Target, a spore coat protein from Halobacillus (possibly a single domain of it): MSYHSNKGNCVRDILKKILDAQAEVAMADECDVSCERSIRDLVGPATGGNGDTTIPFILYCEDCKPFFASGVKKINDTFYCVETPIFKAIKFTDDKKNCIKLELLKPDNNSMTLNSRCSKRDVCDLVNGVTEFKSTGICMTFDLNCICGITCLDTTTPVPVTEADFAPMHVCEG

Starting nanobody: QVQLQESGGGLVQPGGSLRLSCAASGTDFGLIFMGWYRQAPGKERELVASIFLFDITTYAESVEGRFTISRDNVKNTLYLQMNSLKPEDTAMYYCRDFVTGSWGQGTQVTVSS

Predicted complex (target, then binder):
Amino acid sequence: MSYHSNKGNCVRDILKKILDAQAEVAMADECDVSCERSIRDLVGPATGGNGDTTIPFILYCEDCKPFFASGVKKINDTFYCVETPIFKAIKFTDDKKNCIKLELLKPDNNSMTLNSRCSKRDVCDLVNGVTEFKSTGICMTFDLNCICGITCLDTTTPVPVTEADFAPMHVCEG
Amino acid sequence: QVQLQESGGGLVQPGGSLRLSCAASGTDFGLIFMGWYRQAPGKERELVASIFLFDITTYAESVEGRFTISRDNVKNTLYLQMNSLKPEDTAMYYCRDFVTGSWGQGTQVTVSS
């Protein structure tokens, strides 16, 4: 006789009932933004895609929060810091595919409002209104065992950062 | 550089099943983004299925529900399980690594009554 509760099963069962009910009353719509959509856009139905090179994404780990990485790059004898939740996949770094090399992508938010630049670990404050993401050349090795989710962004073609992309520090009111 | 070799093609009757394999060799750190294409005579090569990071998959509308893409990262092998085959699925099937742009040589699938 089992005494343990199946607490997670209640939520899964409700979600299954919701999906079944939705399927009875509507045609399935694909998401306008998803990893599946970005994949189809990048590669296309034929051998030519939309001309882009990259699917940027956000990873969720540790309490299902967006993962933010910090990286430092030296440009013209000055060190600049990037903190970003936006990544590009480069390659797996081990035979078992548990570790991946990611490149940090910098949102082009230098000309945005102070709130966007003063945000502390808020994805929307960092990226809302941004028109491009730039390649930093900063890579990290990431352990995939802690991932609870991923969201993919629309495809893009990042250009490399320059020193101009690192605007002077703004004083945040606090 | 990745080299890709397809296998598993053949002649099958409508409603039948085949499983295609694509063995990858060369640089061995894993393939992040792979897919299957097909090309029927006189037609352009078209994407059939793709698989991305975390086994996120996409399918062409014409094969959804019938075909399943998968991979074994330990064996560096990509698979395409094809069920409920139709004559219009007759084509040369190619695997592709999107990261390197590499193609396999192809394997022929023929579905005829």

The site is a largely hydrophobic stretch of the target. A helix presents I39, L42 and V43 alongside the charged E36 and R40, while strands and nearby segments supply F57, L59, A89 to F92, I100, L144, I147 and I150. Numbering runs sequentially along each chain, not by an antibody scheme, and substitutions always refer to the binder. Nothing here is measured: structures and binding effects alike are computational predictions. Each design is made from, and compared with, the best so far, the incumbent.

## Design 1

F33V + T58K weakens predicted binding, and no reliable pose emerges. In CDR1, F33 covers target I39, L42 and V43, a span valine may struggle to fill. In CDR2, lysine would replace a threonine lying against target R40, risking charge repulsion. Either could be responsible.

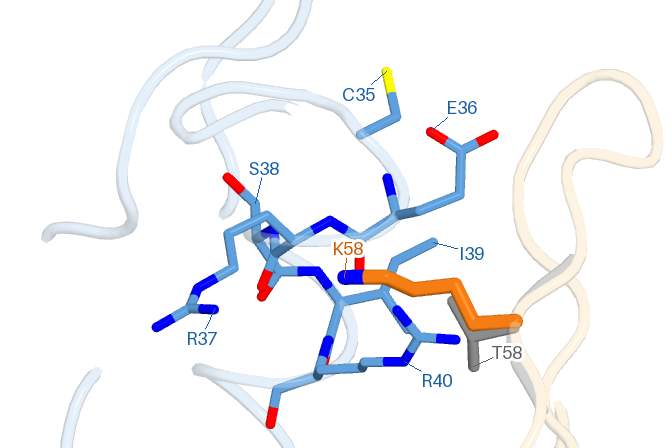
T58K laid onto the earlier pose near target E36, I39 and R40, with the old side chain gray, the new one orange and target residues blue. Here and below, any dashes link polar atoms that lie close in one sampled model; the text follows the consensus of the predictions, so the two can differ.

## Design 2

F29S + F33Y gives a poorer predicted binder, with its placement uncertain. F29 only grazes target F92, whereas tyrosine at 33 would bring a hydroxyl to the helix's nonpolar face. That looks costly, though losing F29 could also unsettle CDR1.

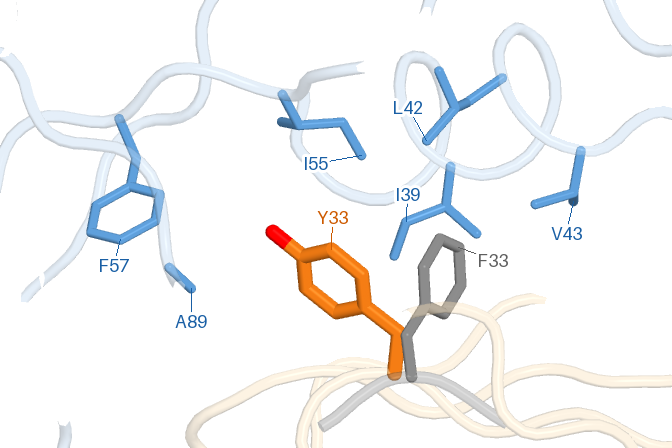
F33Y with target I39, L42 and V43.

## Design 3

With F33R + Y59V, predicted binding is weaker and the pose unresolved. Y59 has no consistent target contact, so suspicion falls on putting charged arginine where F33 meets target I39, L42 and V43.

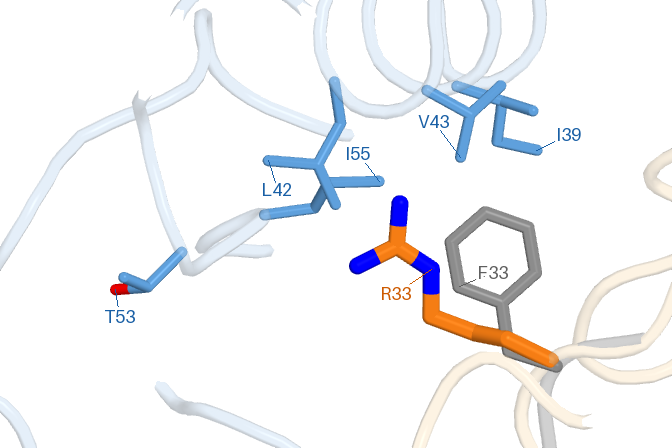
F33R laid onto the earlier pose near target I39, L42 and V43.

## Design 4

F52S alone makes a poorer predicted binder that cannot be docked convincingly. The CDR2 phenylalanine rests against target I39, and a small, polar serine probably leaves that hydrophobic side chain uncovered.

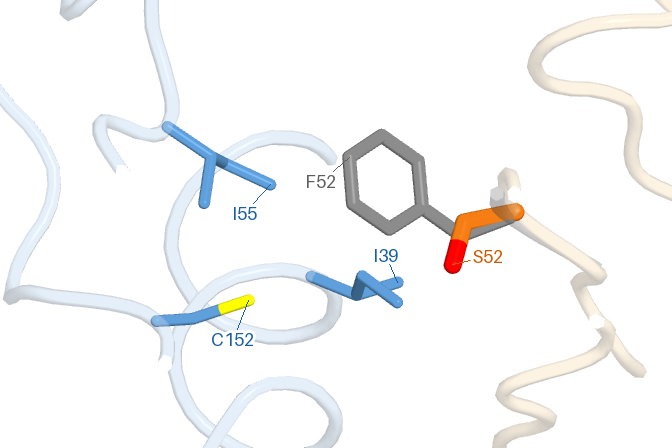
F52S laid onto the earlier pose near target I39, I55 and C152.

## Design 5

Predicted binding is weaker for Y59L + F98A, which has no dependable pose. Alanine would remove most of the CDR3 side chain touching target V43. Y59 makes no lasting contact but might support the nanobody's fold.

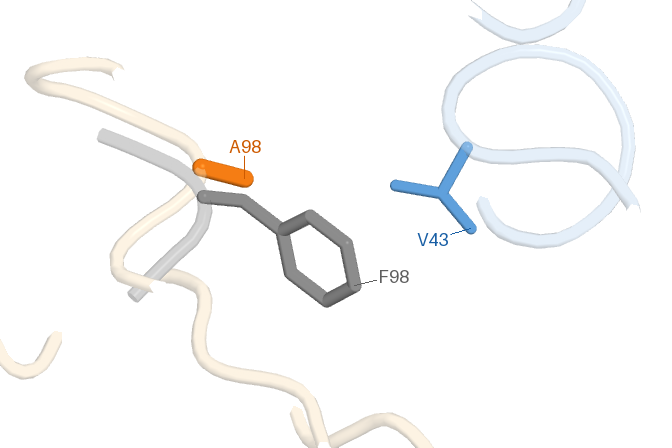
F98A with target V43.

## Design 6

D28S + F52L + T57V + F98L is a poorer predicted binder, without a clear binding mode. D28 skims target D95 and K97, and T57 skims target E36. The firmer contacts at risk are those of F52 and F98, with target I39 and V43 respectively.

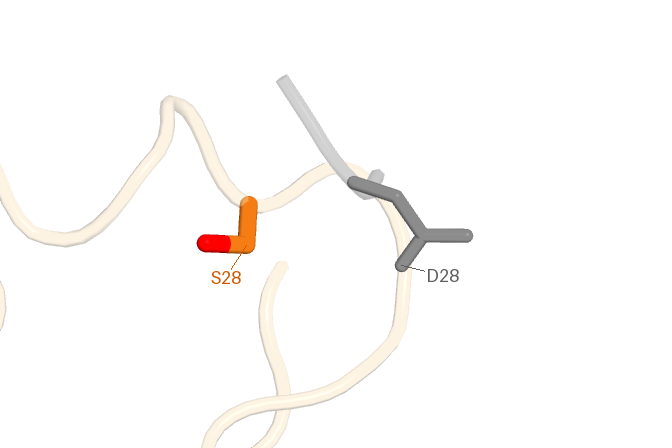
D28S laid onto the earlier pose, with no target residue close enough to draw.

## Design 7

F54I + T57K strengthens predicted binding and becomes the incumbent. F54 reaches target L59, L144, I147 and I150, while isoleucine keeps only L144. Lysine at 57 remains marginal to target E36, although their charges are complementary. Contact with target F92 passes from binder L53 to framework R71. The contacts give no clear reason for the gain.

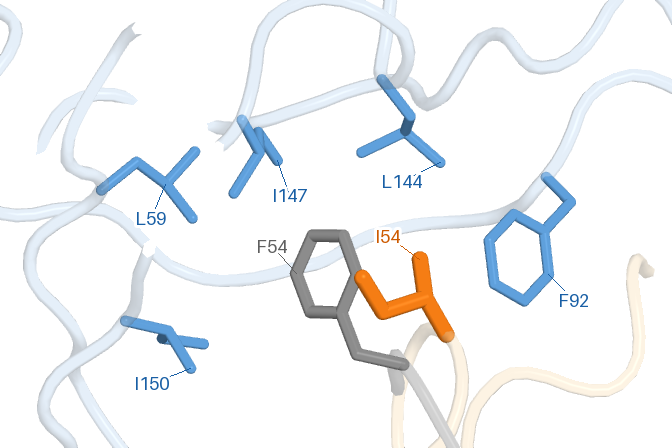
F54I with target L59, F92, L144, I147 and I150.

## Design 8

I54K + F98I makes predicted binding far weaker and leaves no trustworthy pose. Lysine would put a charge where I54 meets target L144, a likely penalty, and isoleucine may also fit target V43 less well than F98 does.

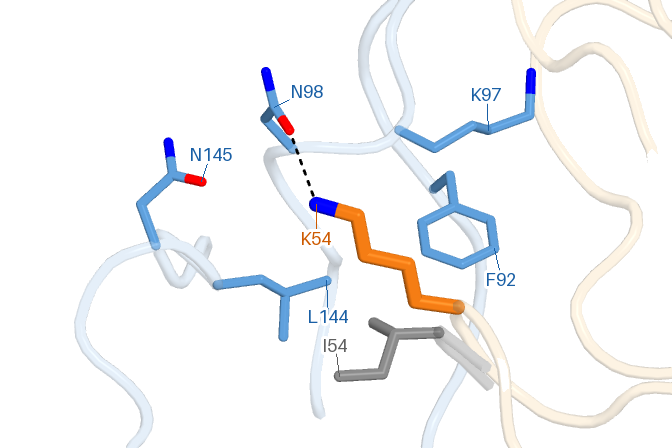
I54K with target F92, K97 and L144.

## Design 9

G30D + F98L leaves predicted binding essentially unchanged, so the incumbent stays. G30 brushes target K91 and F92, and aspartate settles against the oppositely charged K91. Leucine at 98 preserves the contact with target V43, suggesting an aromatic ring is not essential there.

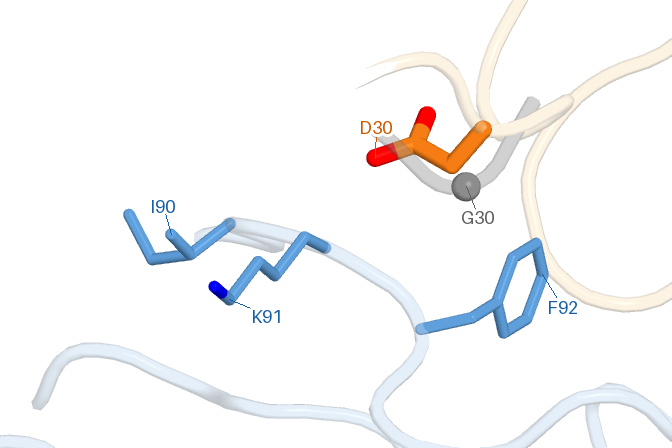
G30D with target I90, K91 and F92.

## Design 10

I32L yields a better predicted binder, which is carried forward. Isoleucine touches target A89, I90, K91, F92 and I100, and leucine only A89, I90 and F92. The two are isomers, so the benefit presumably comes from shape.

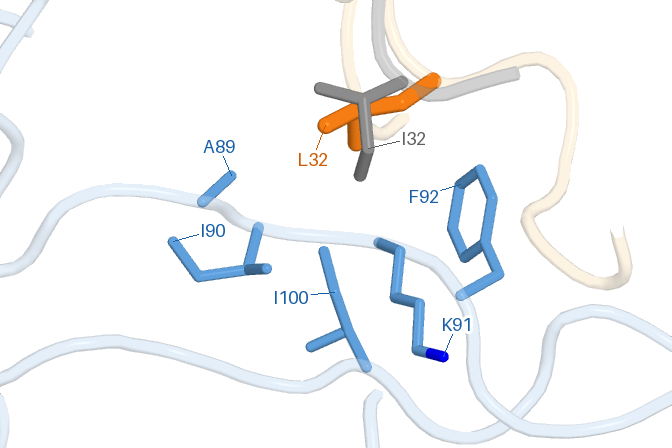
I32L with target A89 to F92 and I100.

## Design 11

Predicted binding is far weaker with G30L + F52L + I56K + T58F, and the pose is undetermined. Lysine would displace I56 from nonpolar contacts with target C35, I39 and I150. F52 loses its ring beside target I39 and I55, while bulk is added at 30, near target F92, and at 58, against the helix. No single cause can be separated.

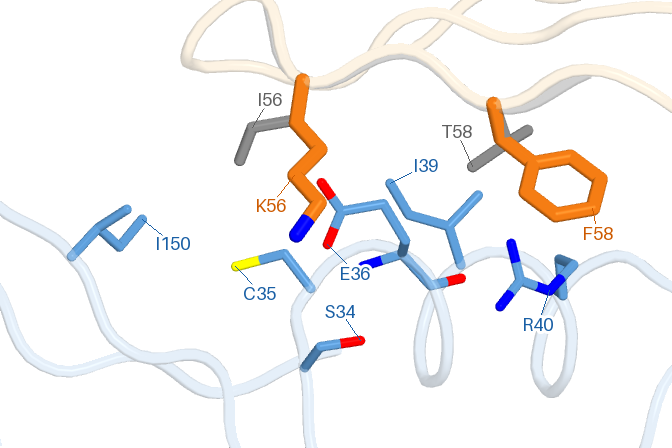
I56K and T58F laid onto the earlier pose near target C35, E36, I39 and I150.

## Design 12

T58V + R96K gives stronger predicted binding and takes over as incumbent. Valine swaps threonine's hydroxyl for a methyl, keeping target E36 and I39 and adding R40. In CDR3, K96 just reaches target T47, where arginine had no persistent contact. A better nonpolar fit to the helix is plausible, but neither substitution is tested alone.

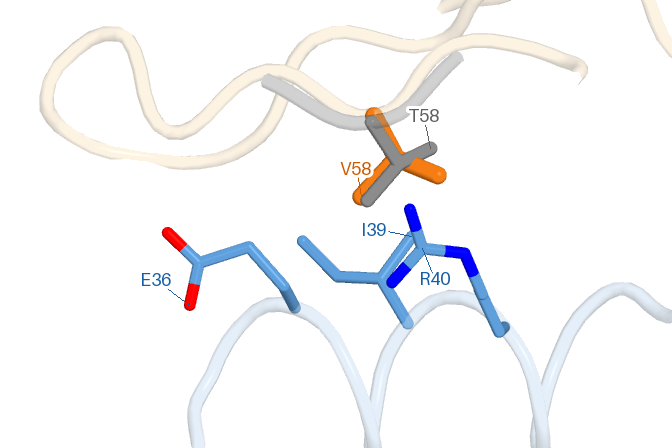
T58V with target E36, I39 and R40.

## Design 13

Reverting with L32I produces a poorer predicted binder. Isoleucine regains target K91 and I100 on top of A89, I90 and F92, yet leucine is preferred in this background too. Touching more residues need not mean fitting better.

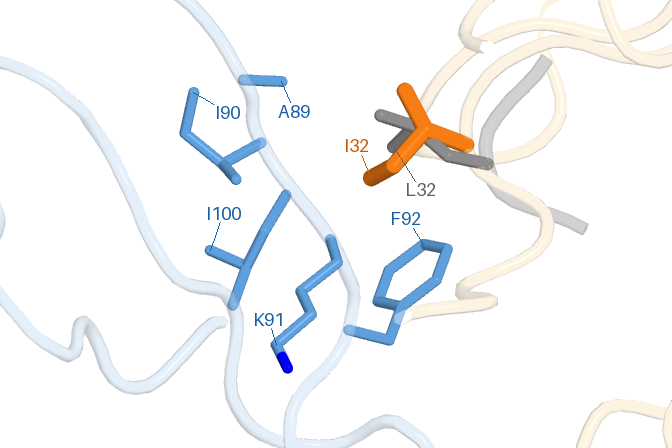
L32I with target A89 to F92 and I100.

## Design 14

L53W makes a far poorer predicted binder. Leucine contacts only target F57, and tryptophan adds A89, F92, I100, L144, I147 and I150. Binder L32 now also meets target K91 and I100, while I54 loses target L144. The chemistry suits this hydrophobic hollow, so the problem may be crowding, with W53 and L32 sharing several partners.

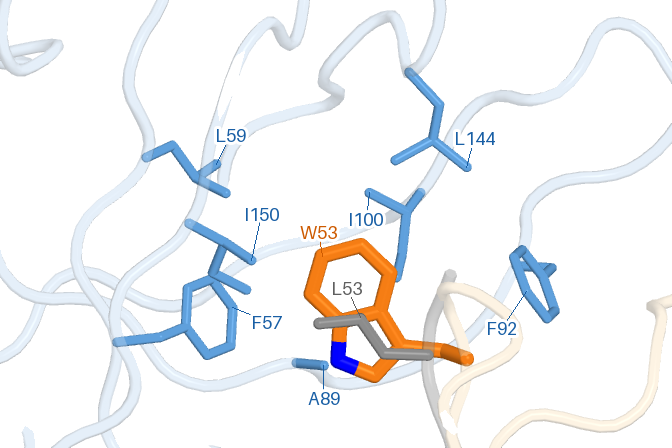
L53W with target F57, A89, F92, I100 and L144.

## Design 15

L32F + F52V + I54Y + I56Y leaves predicted binding far weaker, with no credible pose. Three aliphatic residues become bulky aromatics: 32 against target A89, I90 and F92, 54 against target L144 and I150, and 56 against the helix. Meanwhile 52 shrinks beside target I39 and I55. Both overfilling and a gap are possible.

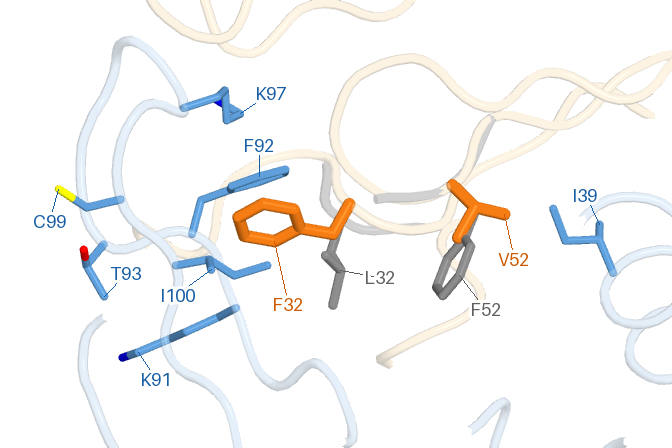
L32F and F52V laid onto the earlier pose near target I39, K91, F92 and I100.

## Design 16

L32V + F33L + L53W + K57S is a better predicted binder and replaces the incumbent. W53 extends from target F57 to L59, A89, F92, I100, L144 and I147. V32 retains target A89 and I90 but gives up F92, and L33 retains target I39 and V43 but gives up L42. S57, like lysine, scarcely reaches target E36, and I54 again loses target L144.

New hydrogen bonds join the backbones of binder G30 and target F92, binder Y37 and the backbone of target V43, and the backbone of binder Y59 and target R40. Since tryptophan alone fares so poorly, its smaller neighbours may be making room and letting the nanobody seat more closely, though the credit belongs to the combination.

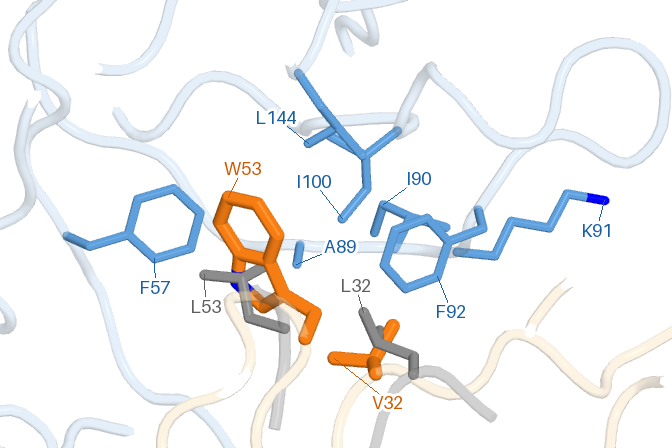
L53W and L32V with target F57, A89, I90, F92, I100 and L144.

## Design 17

S50N makes predicted binding far weaker. Both serine and asparagine at this CDR2 position only brush target I39 and V43, but binder L33 now loses I39, and Y37 loses its hydrogen bond to V43. The larger polar side chain may wedge the surfaces apart.

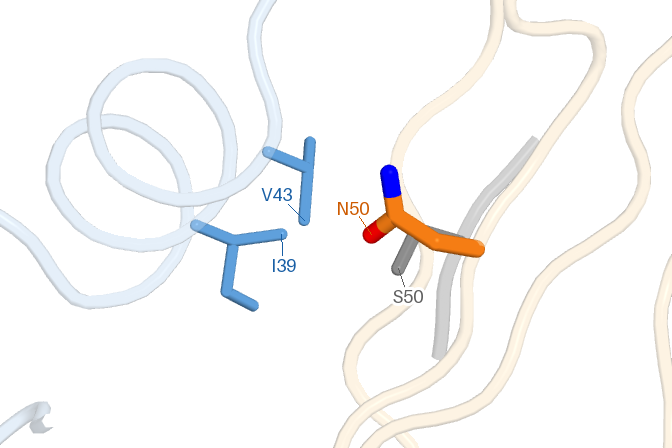
S50N with target I39 and V43.

## Design 18

G30L + V58K is a far poorer predicted binder, with no settled pose. Leucine could disturb the backbone hydrogen bond between G30 and target F92. Lysine would replace valine's contacts with target E36, I39 and R40, bringing like charge toward the arginine.

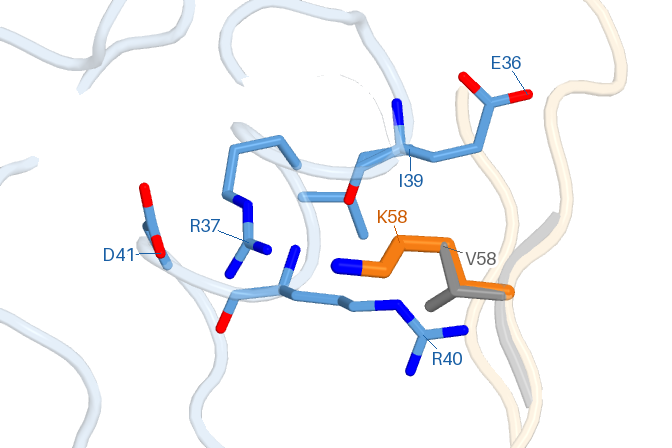
V58K laid onto the earlier pose near target E36, I39 and R40.

## The final design

The overall best is design 16, carrying I32V + F33L + L53W + F54I + T57S + T58V + R96K. It is a far better predicted binder than the starting nanobody, and its modelled interface is moderately confident.

Final sequence: QVQLQESGGGLVQPGGSLRLSCAASGTDFGLVLMGWYRQAPGKERELVASIFWIDISVYAESVEGRFTISRDNVKNTLYLQMNSLKPEDTAMYYCKDFVTGSWGQGTQVTVSS

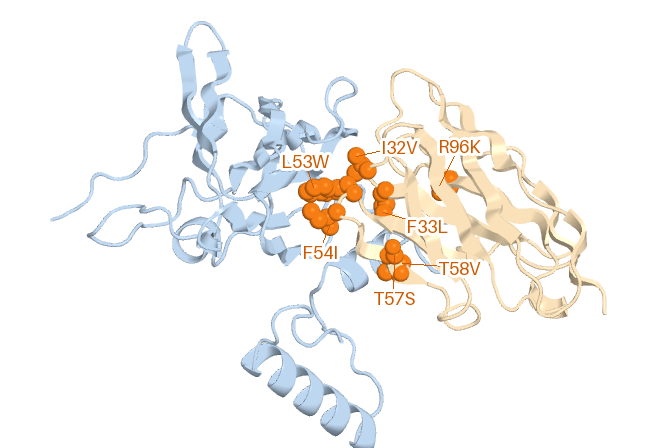
The final complex, with the target pale blue, the binder pale orange and side chains differing from the start as orange spheres.

## What the target wants

The predictions favor closely fitted hydrophobic side chains across two adjoining surfaces. Along the target helix, binder L33, F52, I56 and V58 surround I39, while binder L33, L47 and F98 cover V43. Position 52 appears to need its ring, whereas 98 seems to accept leucine.

Over the target strands, binder W53 fills the hollow around F57, F92 and L144, flanked by modest aliphatic residues at 32 and 54. Tryptophan is favored only with accompanying changes, including smaller side chains at 32 and 33. Hydrogen bonds from binder G30, Y37 and Y59 and the backbone of L47 complete the interface.

The predictions argue against serine at 52, asparagine at 50 and adding bulk without making room. Less certainly, since these come only in combinations, they disfavor polar groups at 33, leucine at 30 and lysine at 54, 56 or 58. Above all, they favor side chains that fit together over ones that simply touch more of the target.